# Side-chain substitutions in a minibinder against Regulator of microtubule dynamics protein 1

The helical surface considered here, on Regulator of microtubule dynamics protein 1 from Phytophthora, mixes aromatic and aliphatic side chains with charged and polar ones. The chemical problem for a binder is to cover the greasy patches while leaving the polar groups access to water or a suitable partner.

The target sequence, which may be a single domain of the protein: MVSAEALQVDELNNDITFDRRELLNKLKEMHAAHPEDIGVIWRLTRACYDVSNLKATSDNEKKNLIYDAHDIIKKALDLTQDNAEVHNW

The starting binder, 90 residues long: MSEEDIYYIIFIVLAKIFQAMERAEKKDGEDSDYYDLPDEFDIDKDEDGNFTISPIGYVKVKKDDPEKLDKVVENGIKQAQEAIKKLEEN

Modelled complex:
Amino acid sequence: MVSAEALQVDELNNDITFDRRELLNKLKEMHAAHPEDIGVIWRLTRACYDVSNLKATSDNEKKNLIYDAHDIIKKALDLTQDNAEVHNW
Amino acid sequence: MSEEDIYYIIFIVLAKIFQAMERAEKKDGEDSDYYDLPDEFDIDKDEDGNFTISPIGYVKVKKDDPEKLDKVVENGIKQAQEAIKKLEEN
């Protein structure tokens, strides 16, 4: 993950006044641009976890966010598994 | 052991790291600039075939140190993958 983007995301995450859904949307865009980047993947998974824990999040939306997080991890591992014989994480 | 077992174990490892981050985000005034994150896991399988994932070591990481945060998370994923390979060989 590019250090400048990582610092920006982590600063936003530490800012309790920044909207968790806006952070989730930002990370979705970053993931679309860098689908195999582990730094983006885990931060996106964390953002899904955080939004799912908001009081305003309905039970149905929470369920969908957990499915999304699982799918992101599964797709990431499918990509790294294709490269596992060449790269070690 | 299947690829779905790999996904499950990795998800549990990540959840434990995220829970530790969440707890640290509620701290006041002391080490409020740091997470205390699990960086070592005991991953095993019980007699019923259920996976057990237990943090057994922790590291302090600054909340604004993205490279070290990446390393802790990547190390947790690597431990999950290595544990699965070891369990498959037995």

Every structure, and every gain, loss or neutral effect described below, is a computational estimate and not a measurement. The binder meets the target chiefly through two helices. Each mutant is made from the running best, initially the starting binder, and compared with it. Substitutions are always in the binder, and are carried forward only where stated.

## Leu14 to Lys

Leu14, in the binder's first helix, packs against target Ile73. Its replacement by Lys appears, in the prediction, severely detrimental to binding. No reliable bound arrangement emerges, probably because a charged amine is costly to bury against a hydrocarbon side chain.

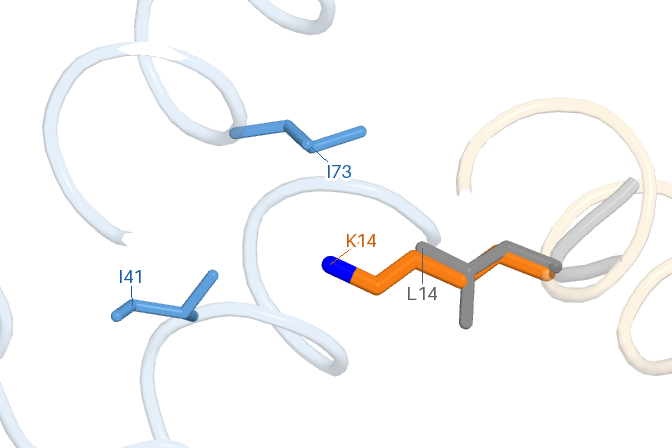
Leu14 to Lys, laid onto the earlier pose near target Ile41 and Ile73, with the old side chain gray, the new one orange and target residues blue. Here and below, any dashes link polar atoms that lie close in one sampled model; the text follows the consensus of the predictions, so the two can differ.

## Lys63 to Gln, Asp70 to Glu and Ile77 to Leu

Loop residue Lys63 grazes target Asp10 and Asn14. In the second helix, Asp70 hydrogen-bonds to target Trp42 and forms a salt bridge with target Arg43, while Ile77 rests on target Trp89. Introduce all three substitutions and predicted binding declines. Glu70 and Leu77 keep those partners, but Gln63 makes no stable contact, and binder Met21, Glu25 and Pro66 lose interactions. No single substitution can be blamed.

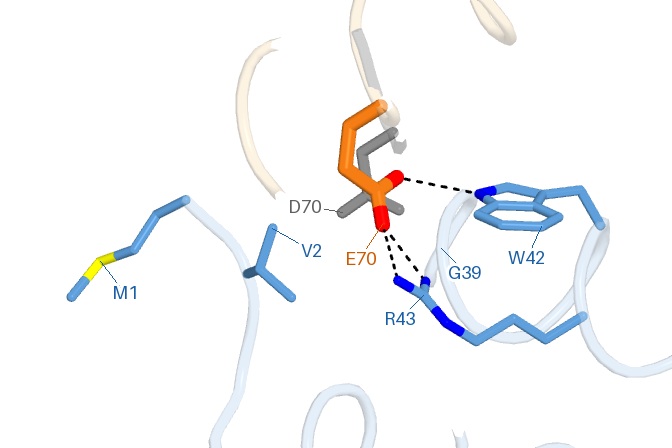
Asp70 to Glu, with target Val2, Trp42 and Arg43.

## Met21 to Tyr

Met21, in the first helix, lies against target Trp42 and Arg46. Predicted affinity after substitution with Tyr is greatly reduced. The mutant cannot be placed on the target with confidence, suggesting that a rigid ring does not fit where the flexible thioether does.

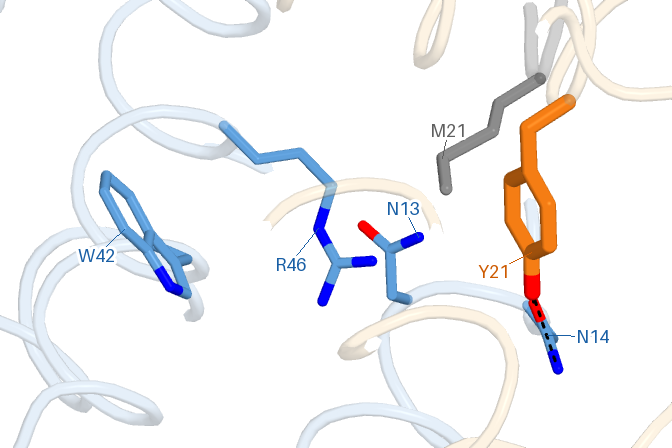
Met21 to Tyr, with target Asn13, Asn14, Trp42 and Arg46.

## Phe18 to Leu

Phe18, also in the first helix, sits among target Trp42, Thr45, Arg46 and Tyr49. Leu here appears detrimental to modelled binding. It retains the other neighbours but misses Tyr49, and binder Met21 loses target Arg46. The smaller side chain probably underfills a site suited to a phenyl ring.

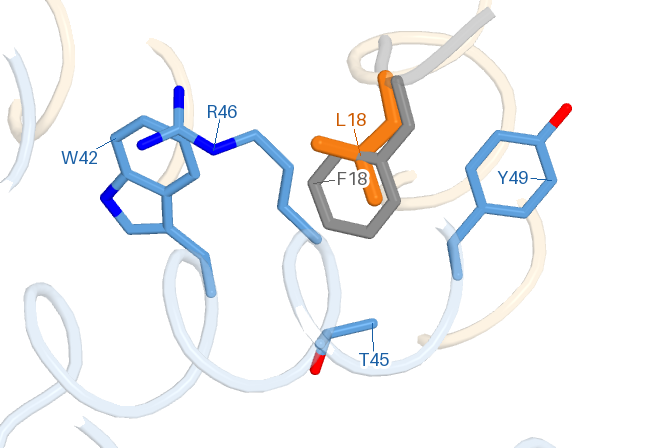
Phe18 to Leu, with target Trp42, Thr45, Arg46 and Tyr49.

## Leu69 to Asn

Leu69 packs on target Trp42 from the second helix. Introduce Asn and the result is a decline in expected binding. Asn69 still touches the indole, but a polar amide is presumably a poorer cover for it than leucine's hydrocarbon.

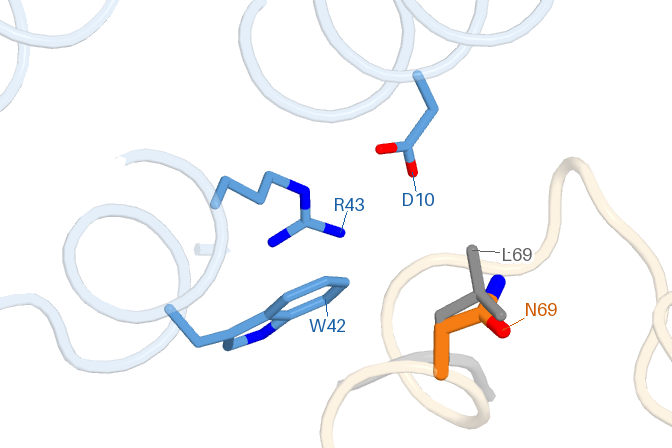
Leu69 to Asn, with target Asp10, Trp42 and Arg43.

## Tyr7 to Phe, Leu14 to Glu and Lys78 to Met

In the first helix, Tyr7 contacts target Lys74 and Leu77, and Leu14 contacts target Ile73. Lys78, in the second, has no stable partner. Computed affinity after these substitutions is much reduced, and no dependable complex forms. Burying a charge at position 14 is a plausible cause, as with Lys, although its effect is not isolated here.

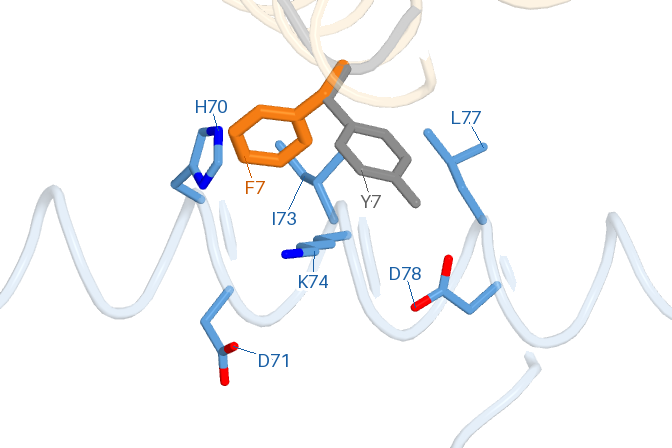
Tyr7 to Phe, laid onto the earlier pose near target His70, Ile73, Lys74 and Leu77.

## Phe18 to Trp, Glu22 to Val and Glu67 to Leu

Phe18 occupies the site between target Trp42 and Tyr49. Glu22, a turn further along, has no lasting contact, and Glu67 in the second helix hydrogen-bonds to target Ser3. The combination appears strongly detrimental to predicted binding. The mutant's placement is uncertain, and this comparison cannot separate added bulk from the removal of the carboxylates.

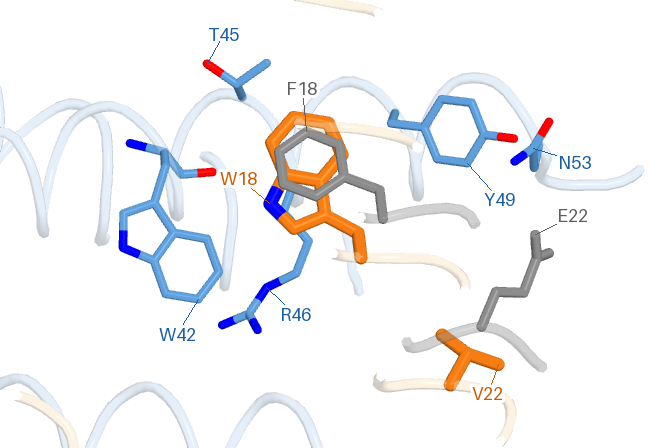
Phe18 to Trp and Glu22 to Val, with target Trp42, Arg46, Tyr49 and Asn53.

## Phe18 to Trp

Here the only residue replaced is Phe18, which touches target Trp42, Thr45, Arg46 and Tyr49. Introduce Trp and modelled binding falls steeply. The binder shifts, Trp18 misses Tyr49, and binder Met21 and Glu25 lose their contacts with target Arg46 and Asn13, respectively. With Leu apparently too small and Trp too large, the site seems selective for shape.

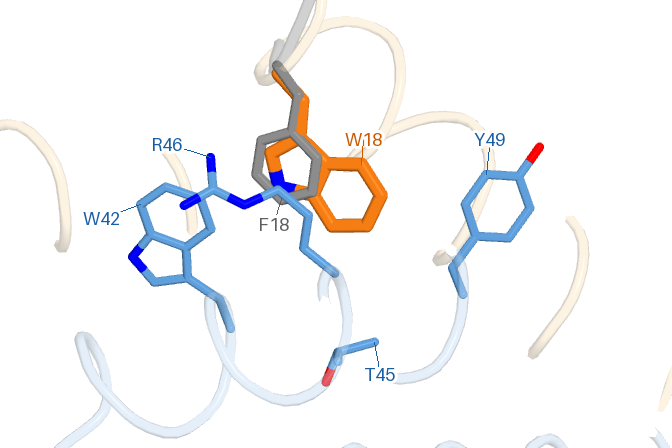
Phe18 to Trp, with the old binder laid onto the new pose near target Trp42, Thr45, Arg46 and Tyr49.

## Tyr7 to Ala

Tyr7 lies early in the first helix, against target Lys74 and Leu77. Predicted affinity after substitution with Ala is improved, and this mutant becomes the running best. Ala7 packs on target His70 and Lys74. Binder Glu4 gains a salt bridge to that lysine, binder Ile6 reaches target Leu77, and binder Lys63 gains a backbone hydrogen bond with target Asn14. Removing the ring probably lets the helix settle closer.

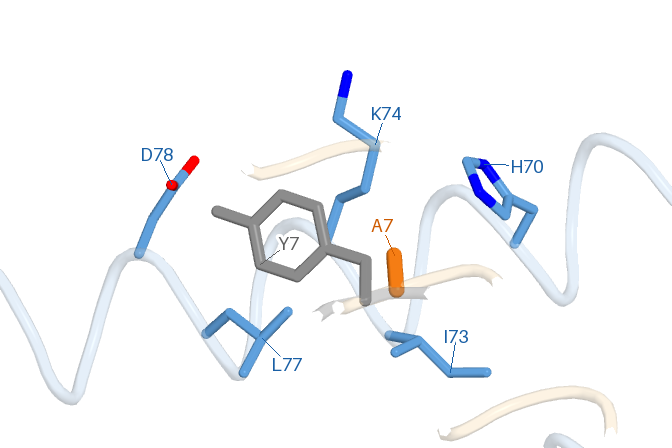
Tyr7 to Ala, with target His70, Ile73, Lys74 and Leu77.

## Ile10 to Tyr

Ile10, a turn along the same helix, now packs on target Ile73 and Leu77. Tyr here appears detrimental to computed binding. It keeps Leu77 but loses Ile73. Although binder Gln19 gains a hydrogen bond to target Tyr49, the new contacts of binder Glu4 and Ile6 disappear. In this setting, the ring may disturb the seating of the helix.

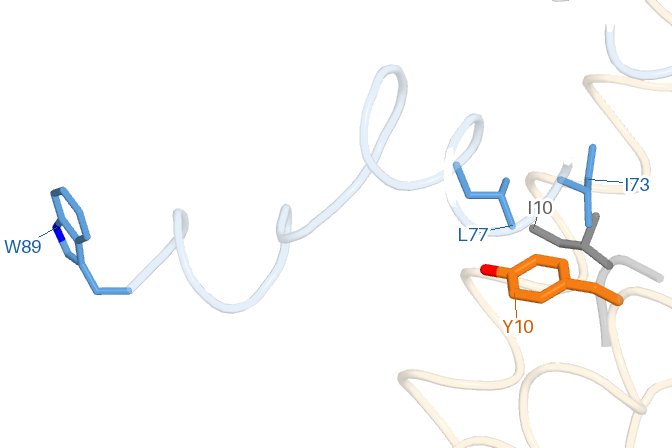
Ile10 to Tyr, with target Ile73, Leu77 and Trp89.

## Ala15 to Gly, Glu67 to Lys and Glu74 to Leu

Ala15, in the first helix, brushes target Tyr49. In the second, Glu67 now has no stable partner and Glu74 just reaches target Ile38. Introduce these substitutions and predicted binding declines. Leu74 packs on Ile38, Lys67 grazes target Ser3 and Gly15 makes no lasting contact. Binder Lys63 also lets go of target Asn14, which may offset the added packing, but the individual effects are unresolved.

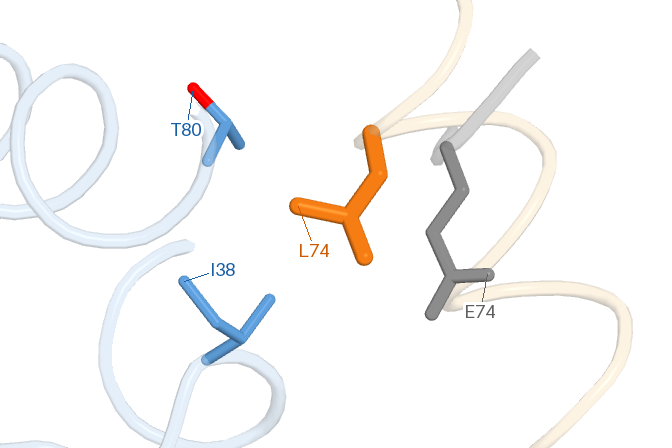
Glu74 to Leu, with target Ile38 and Thr80.

## Ile10 to Tyr, Ala15 to Gly and Glu74 to Leu

Ile10 rests on target Ile73 and Leu77, while Ala15 and Glu74 lightly touch target Tyr49 and Ile38, respectively. Expected affinity after the three substitutions is improved, and all pass into the running best.

The binder shifts on the target. Tyr10 spans target His70, Ile73 and Leu77, Leu74 packs on target Ile38 and Thr80, and Gly15 still skims Tyr49. Binder Phe11 gains Tyr49, though the Glu4 salt bridge is lost. Each substitution has already appeared in a less favorable mutant, so the benefit seems to depend on the combination, perhaps because the altered pose accommodates both the ring and the leucine.

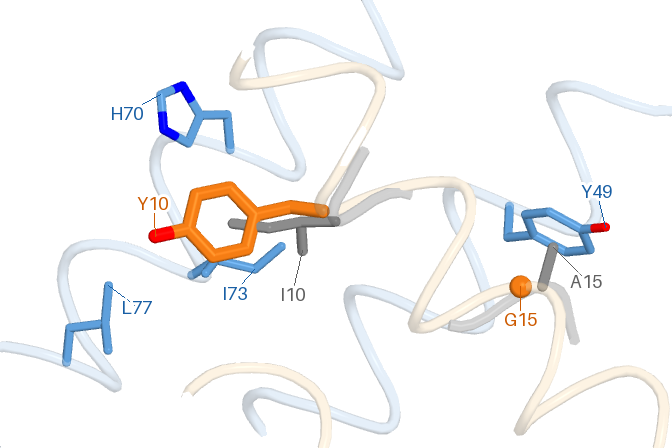
Ile10 to Tyr and Ala15 to Gly, with the old binder laid onto the new pose near target Tyr49, His70, Ile73 and Leu77.

## Ile77 to Leu

Binder Ile77, in the second helix, now packs on target Ile73 and Leu77. Its isomer Leu appears detrimental to predicted binding. The partners stay the same, so the contacts do not explain the decline.

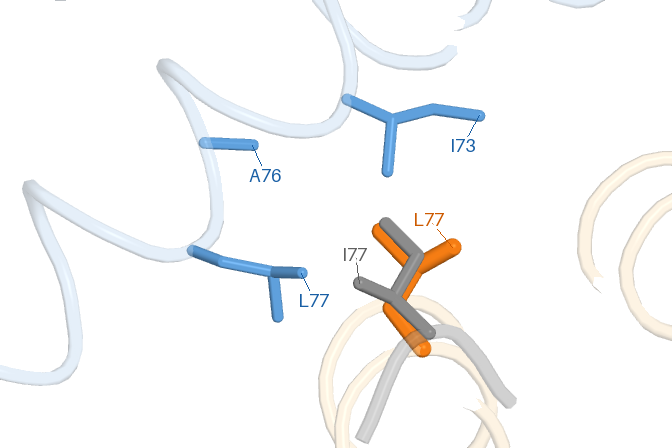
Ile77 to Leu, with target Ile73, Ala76 and Leu77.

## Asp33 to Pro

Asp33 sits in a binder loop with no stable target contact. Introduce Pro and computed binding declines. Pro33 makes no lasting contact either, while binder Asp70 loses target Ile38 and binder Pro66 gains target Ala6. Proline's restricted backbone may act indirectly, but the cause is unclear.

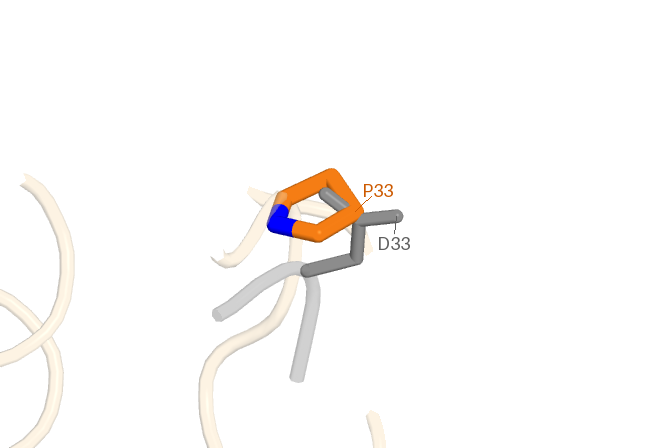
Asp33 to Pro, with no target residue near enough to be drawn.

## Pro66 to Leu

Pro66, near the start of the second helix, has no stable target contact in the running best. Modelled affinity after substitution with Leu is improved, and the substitution is carried forward. Leu66 packs on target Ser3 and Ala6, its longer side chain probably covering surface that proline leaves open in this pose.

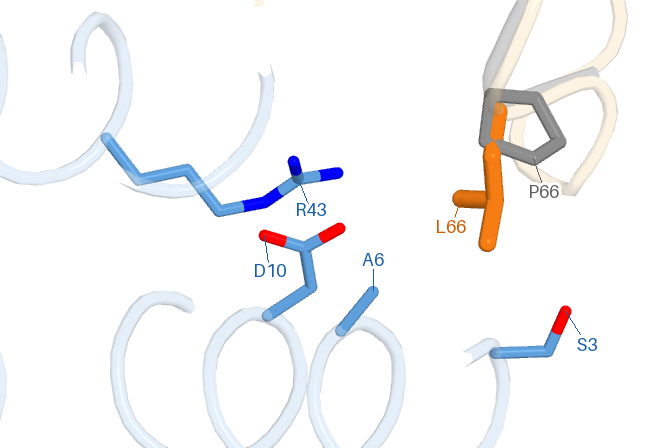
Pro66 to Leu, with target Ser3, Ala6, Asp10 and Arg43.

## Ile77 to Trp

Binder Ile77 still lies against target Ile73 and Leu77. Trp here appears severely detrimental to predicted binding. The indole keeps both partners and also touches target Ile41, Trp42 and Ala76. These additions may reflect crowding, a reminder that wider contact need not mean a better fit.

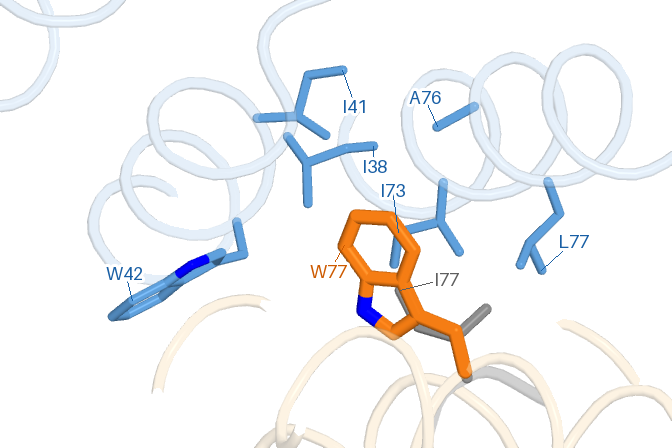
Ile77 to Trp, with target Ile41, Trp42, Ile73, Ala76 and Leu77.

## Gly76 to Ile

Gly76, in the second helix, makes no lasting target contact. Introduce Ile and there is essentially no shift in expected binding, so the running best stands. Ile76 also stays off the target, which probably explains the tolerance, although binder Tyr10 and Phe11 lose some packing and Leu14 gains some.

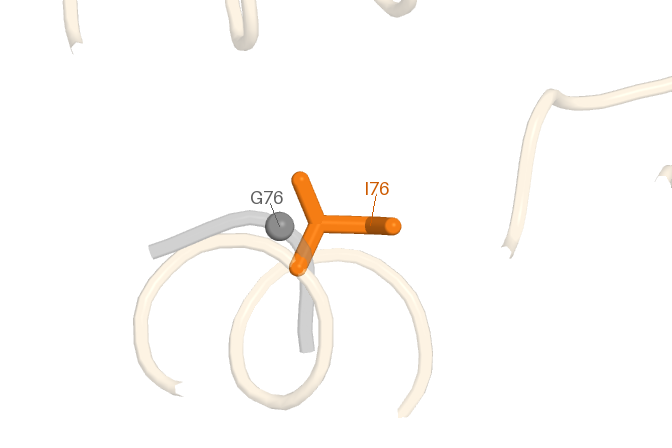
Gly76 to Ile, with no target residue within drawing distance.

## Ile6 to Lys, Glu22 to Asp and Ile77 to Leu

In the first helix, Ile6 packs on target His70 and Glu22 has no stable partner. Ile77 contacts target Ile73 and Leu77. Predicted affinity after these substitutions is about unchanged, and none is retained. Lys6 only brushes His70, Asp22 grazes target Asn13, and binder Leu77 keeps just Ile73. Position 6 may be exposed enough to leave a charge in water.

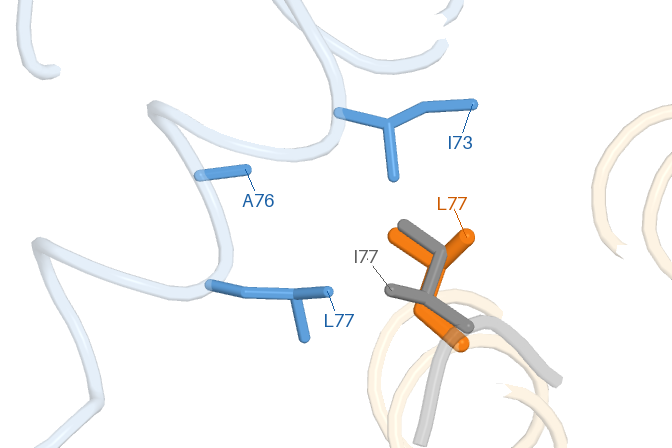
Ile77 to Leu, with target Ile73, Ala76 and Leu77.

## Asp44 to Glu, Ser54 to Thr and Ile77 to Leu

Asp44 and Ser54 lie on the binder's strands without stable target contacts, while Ile77 packs on target Ile73 and Leu77. Together, these substitutions appear inconsequential for computed binding and are not kept. The strand residues remain disengaged and binder Leu77 retains both partners, though binder Glu4 loses target Tyr67. The penalty seen for Leu alone is therefore not evident in every context.

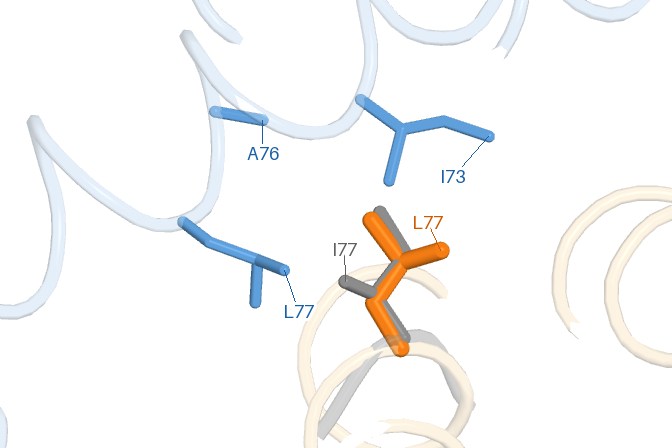
Ile77 to Leu, beside target Ile73, Ala76 and Leu77.

## What the target asks of a binder

The best design overall carries Tyr7 to Ala, Ile10 to Tyr, Ala15 to Gly, Pro66 to Leu and Glu74 to Leu. It is predicted to bind far better than the starting binder, with a confidently modelled interface.

Its sequence: MSEEDIAYIYFIVLGKIFQAMERAEKKDGEDSDYYDLPDEFDIDKDEDGNFTISPIGYVKVKKDDLEKLDKVVLNGIKQAQEAIKKLEEN

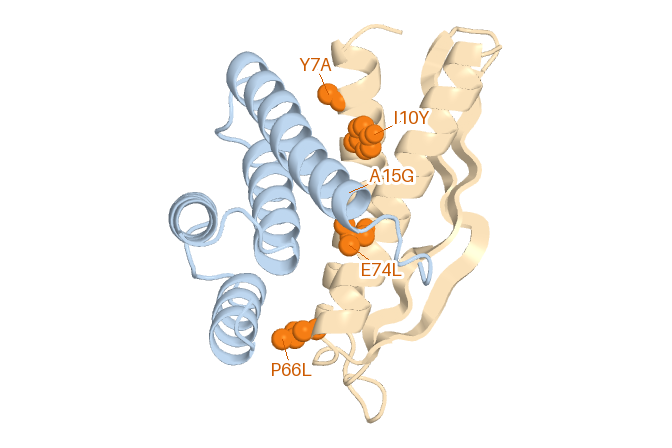
The final complex, with the target pale blue, the binder pale orange and side chains that differ from the start as orange spheres.

The predictions favor a hydrophobic face of carefully matched sizes. On the binder's first helix, this means a small Ala7 against target Tyr67 and His70, nonpolar Leu14 on target Thr45 and Ile73, Phe18 between target Trp42 and Tyr49, and flexible Met21 on target Trp42. Tyr10 is favored only in company with Gly15 and Leu74. Binder Phe11 also packs broadly, although it is never varied.

On the second helix, they favor aliphatic side chains: Leu66 by target Ser3 and Ala6, Leu69 rather than Asn, Leu74 on target Ile38 and Thr80, and Ile77, for which Leu is at best neutral. Hydrogen bonds from binder Gln19, Glu25, Asp70 and Lys78 to target Tyr49, Asn14, Trp42 and Thr80, respectively, complete the modelled interface, though none is tested alone.

The predictions argue against charge at binder position 14, a smaller or larger replacement for Phe18, bulky rings at positions 21 and 77, and proline at position 33.